Biochemist: The target is chloroplastic protein TIC 22 (TIC22) from Pisum sativum: ATLTPNHVAKSLAGTSVYTVSNSDNEFVLMSDAEGAKSIGLLCFRQEDAEAFLAQVRSRKKEFRGGAKVVPITLDQVYMLKVEGIAFRFLPDPVQIKNALELRAANRGSFDGVPVFQSDLLVVKKKNKRYCPVYFSKEDLEYELSKVSRSSKGVGVSQHIMVGSFEDVLKKMELSEKSSGWEDLVFIPPGKKHSQHMQEVIA

The starting antibody Fv is: VH: EVQLVQSGAEVKKPGESLKISCKGSGYSFTKYWLGWVRQMPGKGLDWIGIIYPGDSDTTYSPSFQGQVTMSVDKSITTAYLQWNSLKASDTAMYYCARLSEYDFYGMDVWGQGTLVTVSS VL: DIQMTQSPSSLSASVGDRVTITCRASQGIRSWLAWYQQKPEKAPKSLIYYAYSLQSGVPSRFSGSGSGTDFTLTISSLQPEDFATYYCQQYNSYPYTFGQGTKLEIK

A model of the two together, with the target as the first chain:
Amino acid sequence: ATLTPNHVAKSLAGTSVYTVSNSDNEFVLMSDAEGAKSIGLLCFRQEDAEAFLAQVRSRKKEFRGGAKVVPITLDQVYMLKVEGIAFRFLPDPVQIKNALELRAANRGSFDGVPVFQSDLLVVKKKNKRYCPVYFSKEDLEYELSKVSRSSKGVGVSQHIMVGSFEDVLKKMELSEKSSGWEDLVFIPPGKKHSQHMQEVIA
Amino acid sequence: EVQLVQSGAEVKKPGESLKISCKGSGYSFTKYWLGWVRQMPGKGLDWIGIIYPGDSDTTYSPSFQGQVTMSVDKSITTAYLQWNSLKASDTAMYYCARLSEYDFYGMDVWGQGTLVTVSS
Amino acid sequence: DIQMTQSPSSLSASVGDRVTITCRASQGIRSWLAWYQQKPEKAPKSLIYYAYSLQSGVPSRFSGSGSGTDFTLTISSLQPEDFATYYCQQYNSYPYTFGQGTKLEIK
Repeated sequence: ATLTPNHVAKSLAGTSVYTVSNSDNEFVLMSDAEGAKSIGLLCFRQEDAEAFLAQVRSRKKEFRGGAKVVPITLDQVYMLKVEGIAFRFLPDPVQIKNALELRAANRGSFDGVPVFQSDLLVVKKKNKRYCPVYFSKEDLEYELSKVSRSSKGVGVSQHIMVGSFEDVLKKMELSEKSSGWEDLVFIPPGKKHSQHMQEVIA
Repeated sequence: EVQLVQSGAEVKKPGESLKISCKGSGYSFTKYWLGWVRQMPGKGLDWIGIIYPGDSDTTYSPSFQGQVTMSVDKSITTAYLQWNSLKASDTAMYYCARLSEYDFYGMDVWGQGTLVTVSS
Repeated sequence: DIQMTQSPSSLSASVGDRVTITCRASQGIRSWLAWYQQKPEKAPKSLIYYAYSLQSGVPSRFSGSGSGTDFTLTISSLQPEDFATYYCQQYNSYPYTFGQGTKLEIK
């Protein structure tokens, strides 16, 4: 059997993104790039959601008094996606730059929301193994420096892999149990993986 | 399919009036702002302004304010750019382009352009 | 008015090259920046919106980065169809303004 929606959602717990709601607490939706469907915009940075709110207010008078930026966690977003709501992410531009730099070394390209991982990092808690996946390259580098200091490690920064959050989610949804994809946990920006694990597992 | 189809090329003399058109299809015409862009021969792109077909709200670039008039006829999903008295310096390619909802995707669909030539 | 300055004004490159074009705003525009491609006698085509997001149907060899005032467009490996003029445009504040363009030519 494939991983359940609740399992995937749990792996995303604790990471907040930001969107714009109207005065009735409904998401402000817009047409996607093709114009085929309505989507909600989800920003990894609050300031990008604030920028979008300004454009919403500028373009529609009915939103000037009641529209606002609201936080929502990725586990809640995932469950809404399962219920049929379409979303588009706006990543942190610092992380886009980090992803492009990692791909530039082999003349590669990048599209999507960056996530970062190292095969040097595996977290064991309560007899379970977890593979931490970061939204911030800087947070991953911090954790790698601790491993290098404690183990006389070889190169810290050269073990960082970049992928697309969208691709990782798709692979998790298609994967069977015991494939290893069930052991992923996503680390929010600004949190250490040990701190995050205590918050979501406890 | 979302399309913007513009009227054909125009050759005019200084002092003449002109109204060029941009017909939208394949989308809700009144839901999206529509912009006009000028490209003088061999030059870059100049933003003229935007109009909201739903209520005809307009915003012009200061350099075009009073020089042209934007309007719409939403019953035929058509926008217009109009001059009362053309000048030789109005010779240019004129594009219409749709702004996406809340401008998020920028000018995501462009018309093919209308060449306006003003010479005596 | 927010002035947009592109660099370089033109460049020559070969198929397979990595190309970077820069765009600088005279004041902060957050990430409200788009990139357009224009081939001779054709309408501009949208490539990138919101500084770094790829427009639908645009090949992934195109990428954008930056926020605030400094922005880049990168083509990771040039193809023959990429020789064109590229424009940046801010859409943070009225009037919306374009960069002067960067002409990319085959070497």

All structures and binding effects here are computed predictions, not measurements.

Numbering each chain sequentially, with H: for heavy, L: for light and no prefix for the target, what does H:D103->E do?

Structural biologist: It is predicted to be neutral, so the starting design remains the reference. Either acid in this CDR-H3 position forms a salt bridge with R59, suggesting that the extra length adds little.

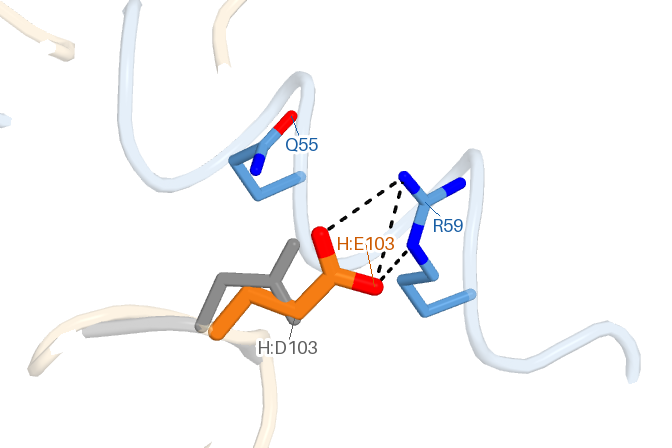
H:D103->E near Q55 and R59, with the old side chain gray, the new one orange and target residues blue. Each close-up shows one of several predicted models, with close polar atoms joined by dashes; the description keeps to bonds found in a majority of the models.

Biochemist: What about H:F104->I, L:Y50->M and L:Y94->E together?

Structural biologist: The modelled interface improves, making this mutant the reference. H:I104 keeps M30, L41 and F52 but loses L90, while L:M50 keeps L90 and gives up D48. In CDR-L3, L:E94 replaces a hydrogen bond to R59 with a salt bridge. Charge pairing may offset the losses, though no swap is isolated.

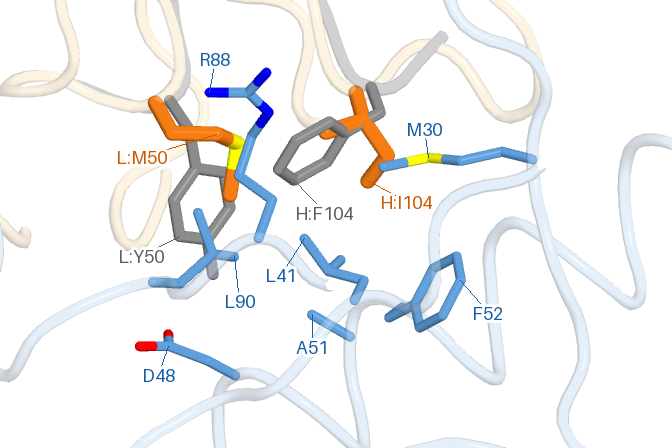
H:F104->I and L:Y50->M with M30, L41, D48, F52 and L90.

Biochemist: And H:W33->K, L:Y52->I and L:L54->N?

Structural biologist: That is computed to be unfavorable, and the reference stands. The pose shifts, and H:K33 hydrogen-bonds to Q55 where tryptophan lay against R59. In CDR-L2, L:I52 retains nonpolar contacts but cannot hydrogen-bond to the P91 backbone, and L:N54 loses leucine's contact with D111.

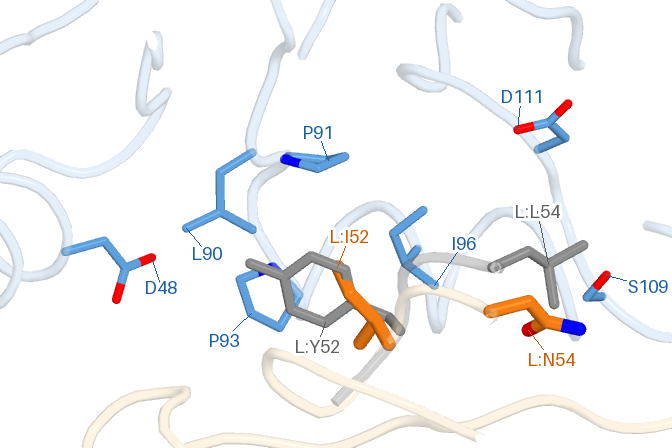
L:Y52->I and L:L54->N with P91, P93, I96, S109 and D111.

Biochemist: How do H:R98->M, H:L99->Q and L:E94->Y fare?

Structural biologist: They are predicted to be strongly deleterious and are dropped. H:R98 bonded to the A33 backbone, H:L99 grazed R59, and L:E94 paired with R59's charge. The mutant cannot be placed reliably, leaving the cause uncertain.

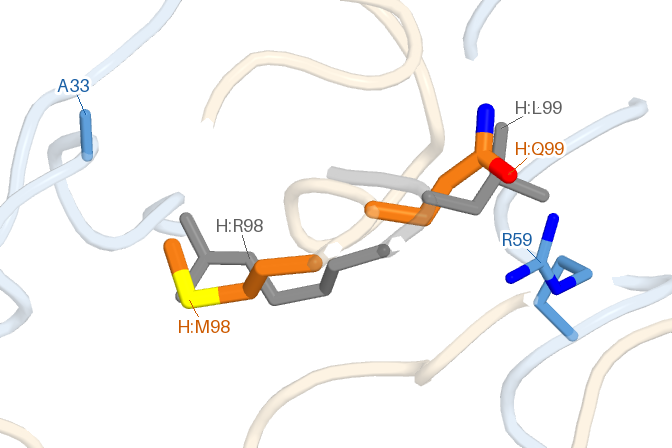
H:R98->M and H:L99->Q beside A33 and R59.

Biochemist: Suppose H:I104->F, L:M50->Y and L:E94->Y restore the original residues, alongside L:R30->G and L:N92->K?

Structural biologist: The modelled interface improves slightly, giving a new reference. H:F104 trades F52 for L90, L:Y50 regains D48, and L:Y94 hydrogen-bonds to R59. L:G30 loses arginine's contact with A51, and position L:92 has no stable partner either way. Only these two now differ from the start, and their contacts don't explain the gain.

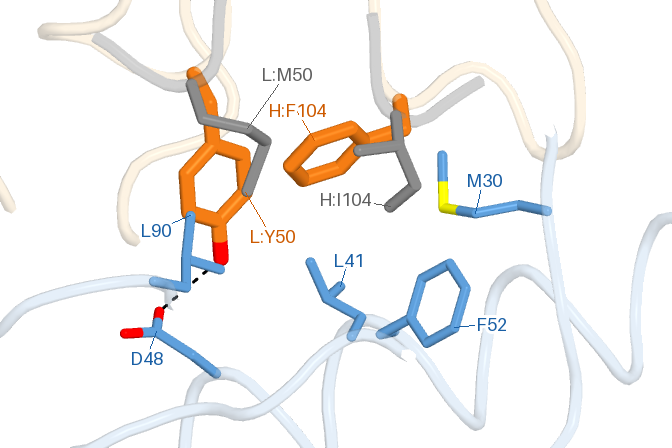
H:I104->F and L:M50->Y among M30, L41, D48, F52 and L90.

Biochemist: What happens with H:S100->K and L:K92->N?

Structural biologist: The pair is predicted to be neutral and is not kept. Unlike serine, H:K100 reaches S31 and bonds to the A33 backbone, but H:F104 loses L41, perhaps cancelling the benefit. L:N92 makes no lasting contact.

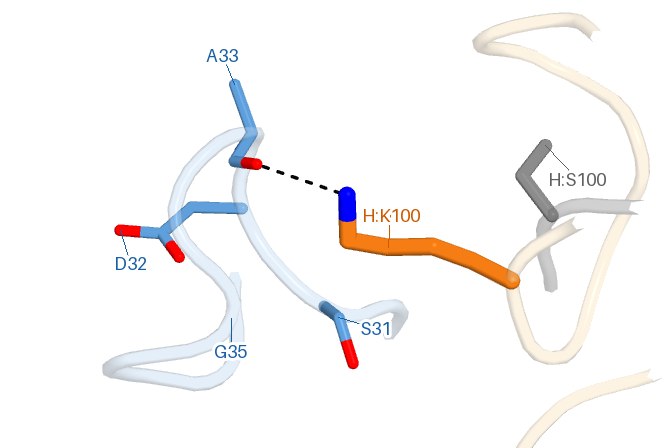
H:S100->K beside S31, D32, A33 and G35.

Biochemist: And H:S100->R with H:Y102->F and L:K92->N?

Structural biologist: The modelled interface deteriorates, so the reference stays. H:R100 adds hydrogen bonds along S31 to A33, H:F102 keeps tyrosine's neighbors, and L:N92 remains unengaged. Elsewhere, H:F104 loses L41 and L:Y96 loses R59. Accommodating arginine may disturb other contacts, but the swaps cannot be separated.

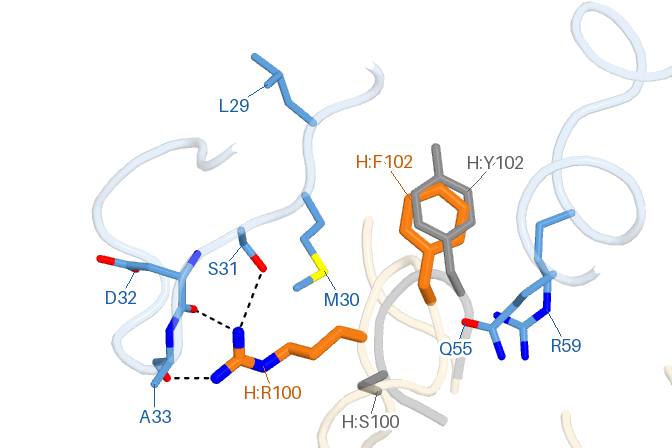
H:Y102->F and H:S100->R with M30, S31, D32, A33 and R59.

Biochemist: What does H:Y102->Q do alone?

Structural biologist: It is computed to be highly unfavorable and is discarded. The tyrosine lies among V28, M30, F52, Q55, V56, R59 and K60, whereas glutamine yields no dependable pose. A smaller, polar side chain probably cannot fill this partly hydrophobic site.

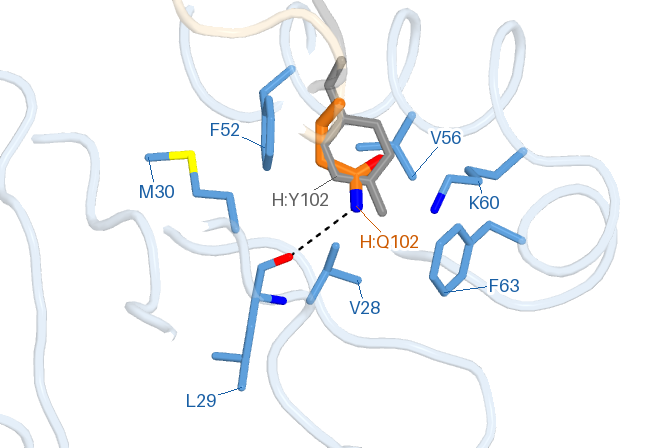
H:Y102->Q among V28, M30, F52, V56, K60 and F63.

Biochemist: How about H:L99->F, L:S31->T and L:K92->N?

Structural biologist: This mutant is predicted to be slightly beneficial and becomes the reference. In CDR-L1, L:T31 rests against P93, which serine only brushed. L:N92 skims Q55, while H:F99 has no persistent partner. Threonine's extra methyl may help, although it isn't tested alone and L:Y50 loses its hydrogen bond to D48.

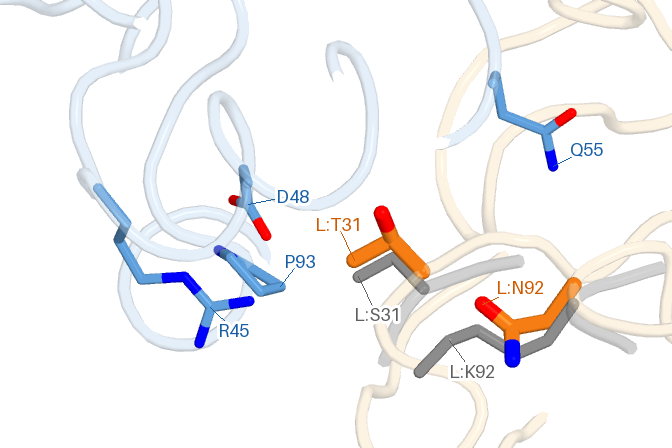
L:S31->T and L:K92->N with R45, D48, Q55 and P93.

Biochemist: What comes of H:F99->L with H:Y102->F?

Structural biologist: The modelled interface holds about level, and the reference is unchanged. Neither residue at H:99 engages the target. H:F102 keeps most of tyrosine's neighbors, exchanging R59 for F63, which suggests that the ring matters more than the hydroxyl.

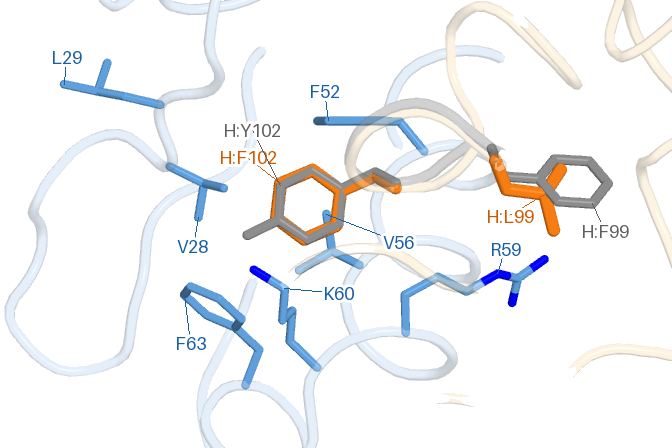
H:Y102->F and H:F99->L with V28, F52, V56, R59 and F63.

Biochemist: And H:W33->E, H:E101->V and L:S56->N?

Structural biologist: The modelled interface deteriorates sharply, so none is kept. H:W33 lay against R59, and L:S56 just grazed E34. H:E101 touched M30, bonded to the S31 backbone and formed a salt bridge with K60. Losing the ring or that acid could be responsible, but no trustworthy pose emerges.

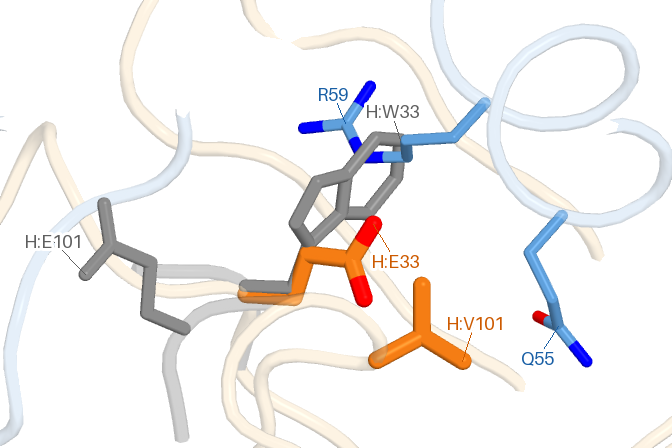
H:E101->V and H:W33->E near Q55 and R59, with the old binder laid onto the new pose.

Biochemist: What about H:S28->R with H:F99->L?

Structural biologist: They are computed to be neutral, leaving the reference in place. Neither position holds onto the target before or after, which probably explains the indifference.

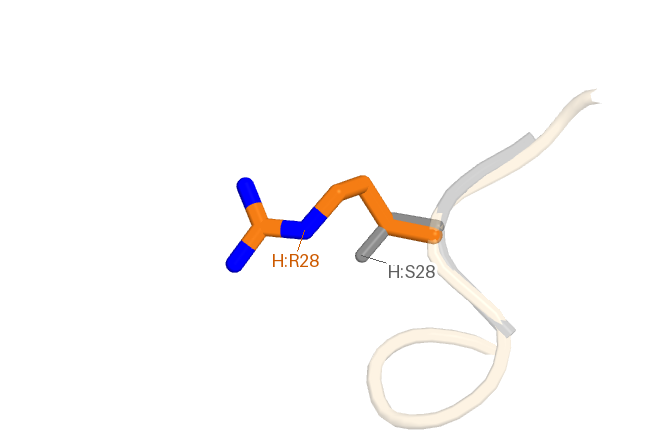
H:S28->R, with no target residue close enough to draw.

Biochemist: How does H:Y105->I fare?

Structural biologist: It is predicted to be severely deleterious and is rejected. This CDR-H3 tyrosine covers M30, D32 and A33 and hydrogen-bonds to the A33 backbone. Isoleucine gives no reliable placement, plausibly because it lacks both the flat ring and the hydroxyl.

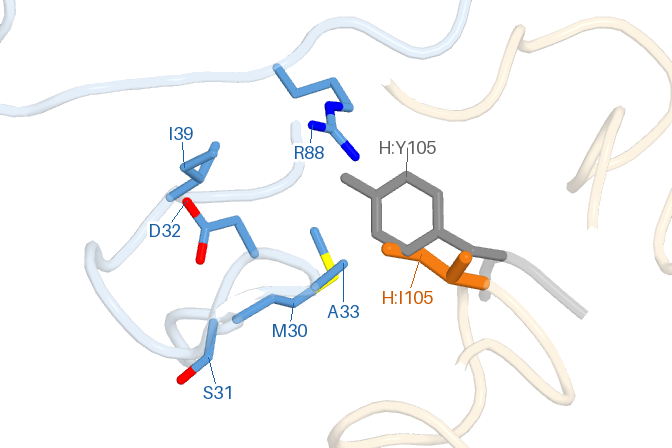
H:Y105->I among M30, S31, D32, A33, I39 and R88.

Biochemist: And H:F99->L, H:Y102->F and L:Y94->W?

Structural biologist: That combination is predicted to be neutral, so the reference stands. H:F102 again preserves most of the packing. L:W94 loses the hydrogen bond to R59, but H:D103 now lies against that arginine, perhaps compensating.

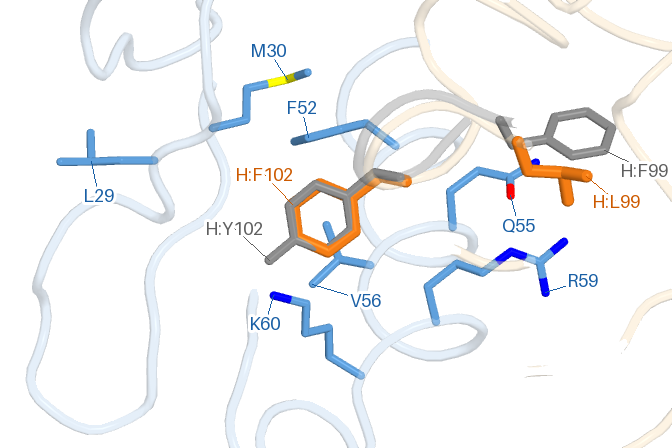
H:Y102->F and H:F99->L with M30, F52, V56, R59 and K60.

Biochemist: Which design is best overall?

Structural biologist: The one carrying H:L99->F, L:R30->G and L:S31->T: VH: EVQLVQSGAEVKKPGESLKISCKGSGYSFTKYWLGWVRQMPGKGLDWIGIIYPGDSDTTYSPSFQGQVTMSVDKSITTAYLQWNSLKASDTAMYYCARFSEYDFYGMDVWGQGTLVTVSS VL: DIQMTQSPSSLSASVGDRVTITCRASQGIGTWLAWYQQKPEKAPKSLIYYAYSLQSGVPSRFSGSGSGTDFTLTISSLQPEDFATYYCQQYNSYPYTFGQGTKLEIK

It is computed to be far more favorable than the start, with a confidently modelled interface, though no single swap can claim the gain.

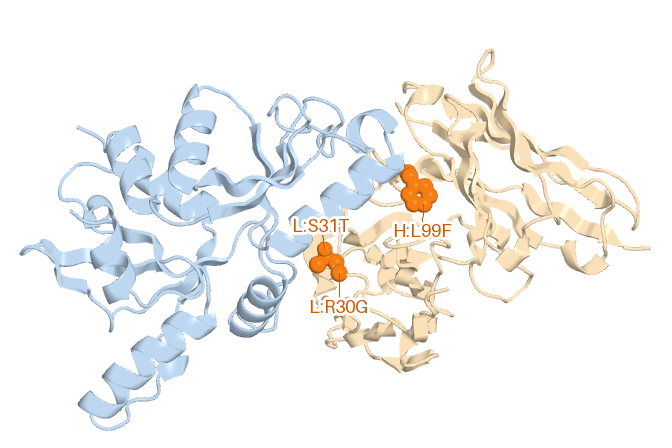
The whole final complex, with the target pale blue, the binder pale orange and side chains that differ from the start as orange spheres.

Biochemist: So what does this target want from a binder?

Structural biologist: The predictions favor a CDR-H3 with aromatic and acidic side chains. That means tyrosine or phenylalanine at H:102 against V28, M30, F52 and V56, tyrosine at H:105 beside A33, and a hydrophobic residue at H:104. Glutamate at H:101 pairs with K60, and either acid at H:103 pairs with R59, which H:W33, L:Y94 and L:Y96 also surround.

In the favored light chain, L:W32 covers A51, F52 and Q55, L:Y50 meets L90, and L:Y52 and L:T31 share P93.

The predictions argue most directly against glutamine at H:102 and isoleucine at H:105. Replacing H:W33, H:R98, H:E101 or L:Y52 also looks risky, although that evidence comes only from combined swaps.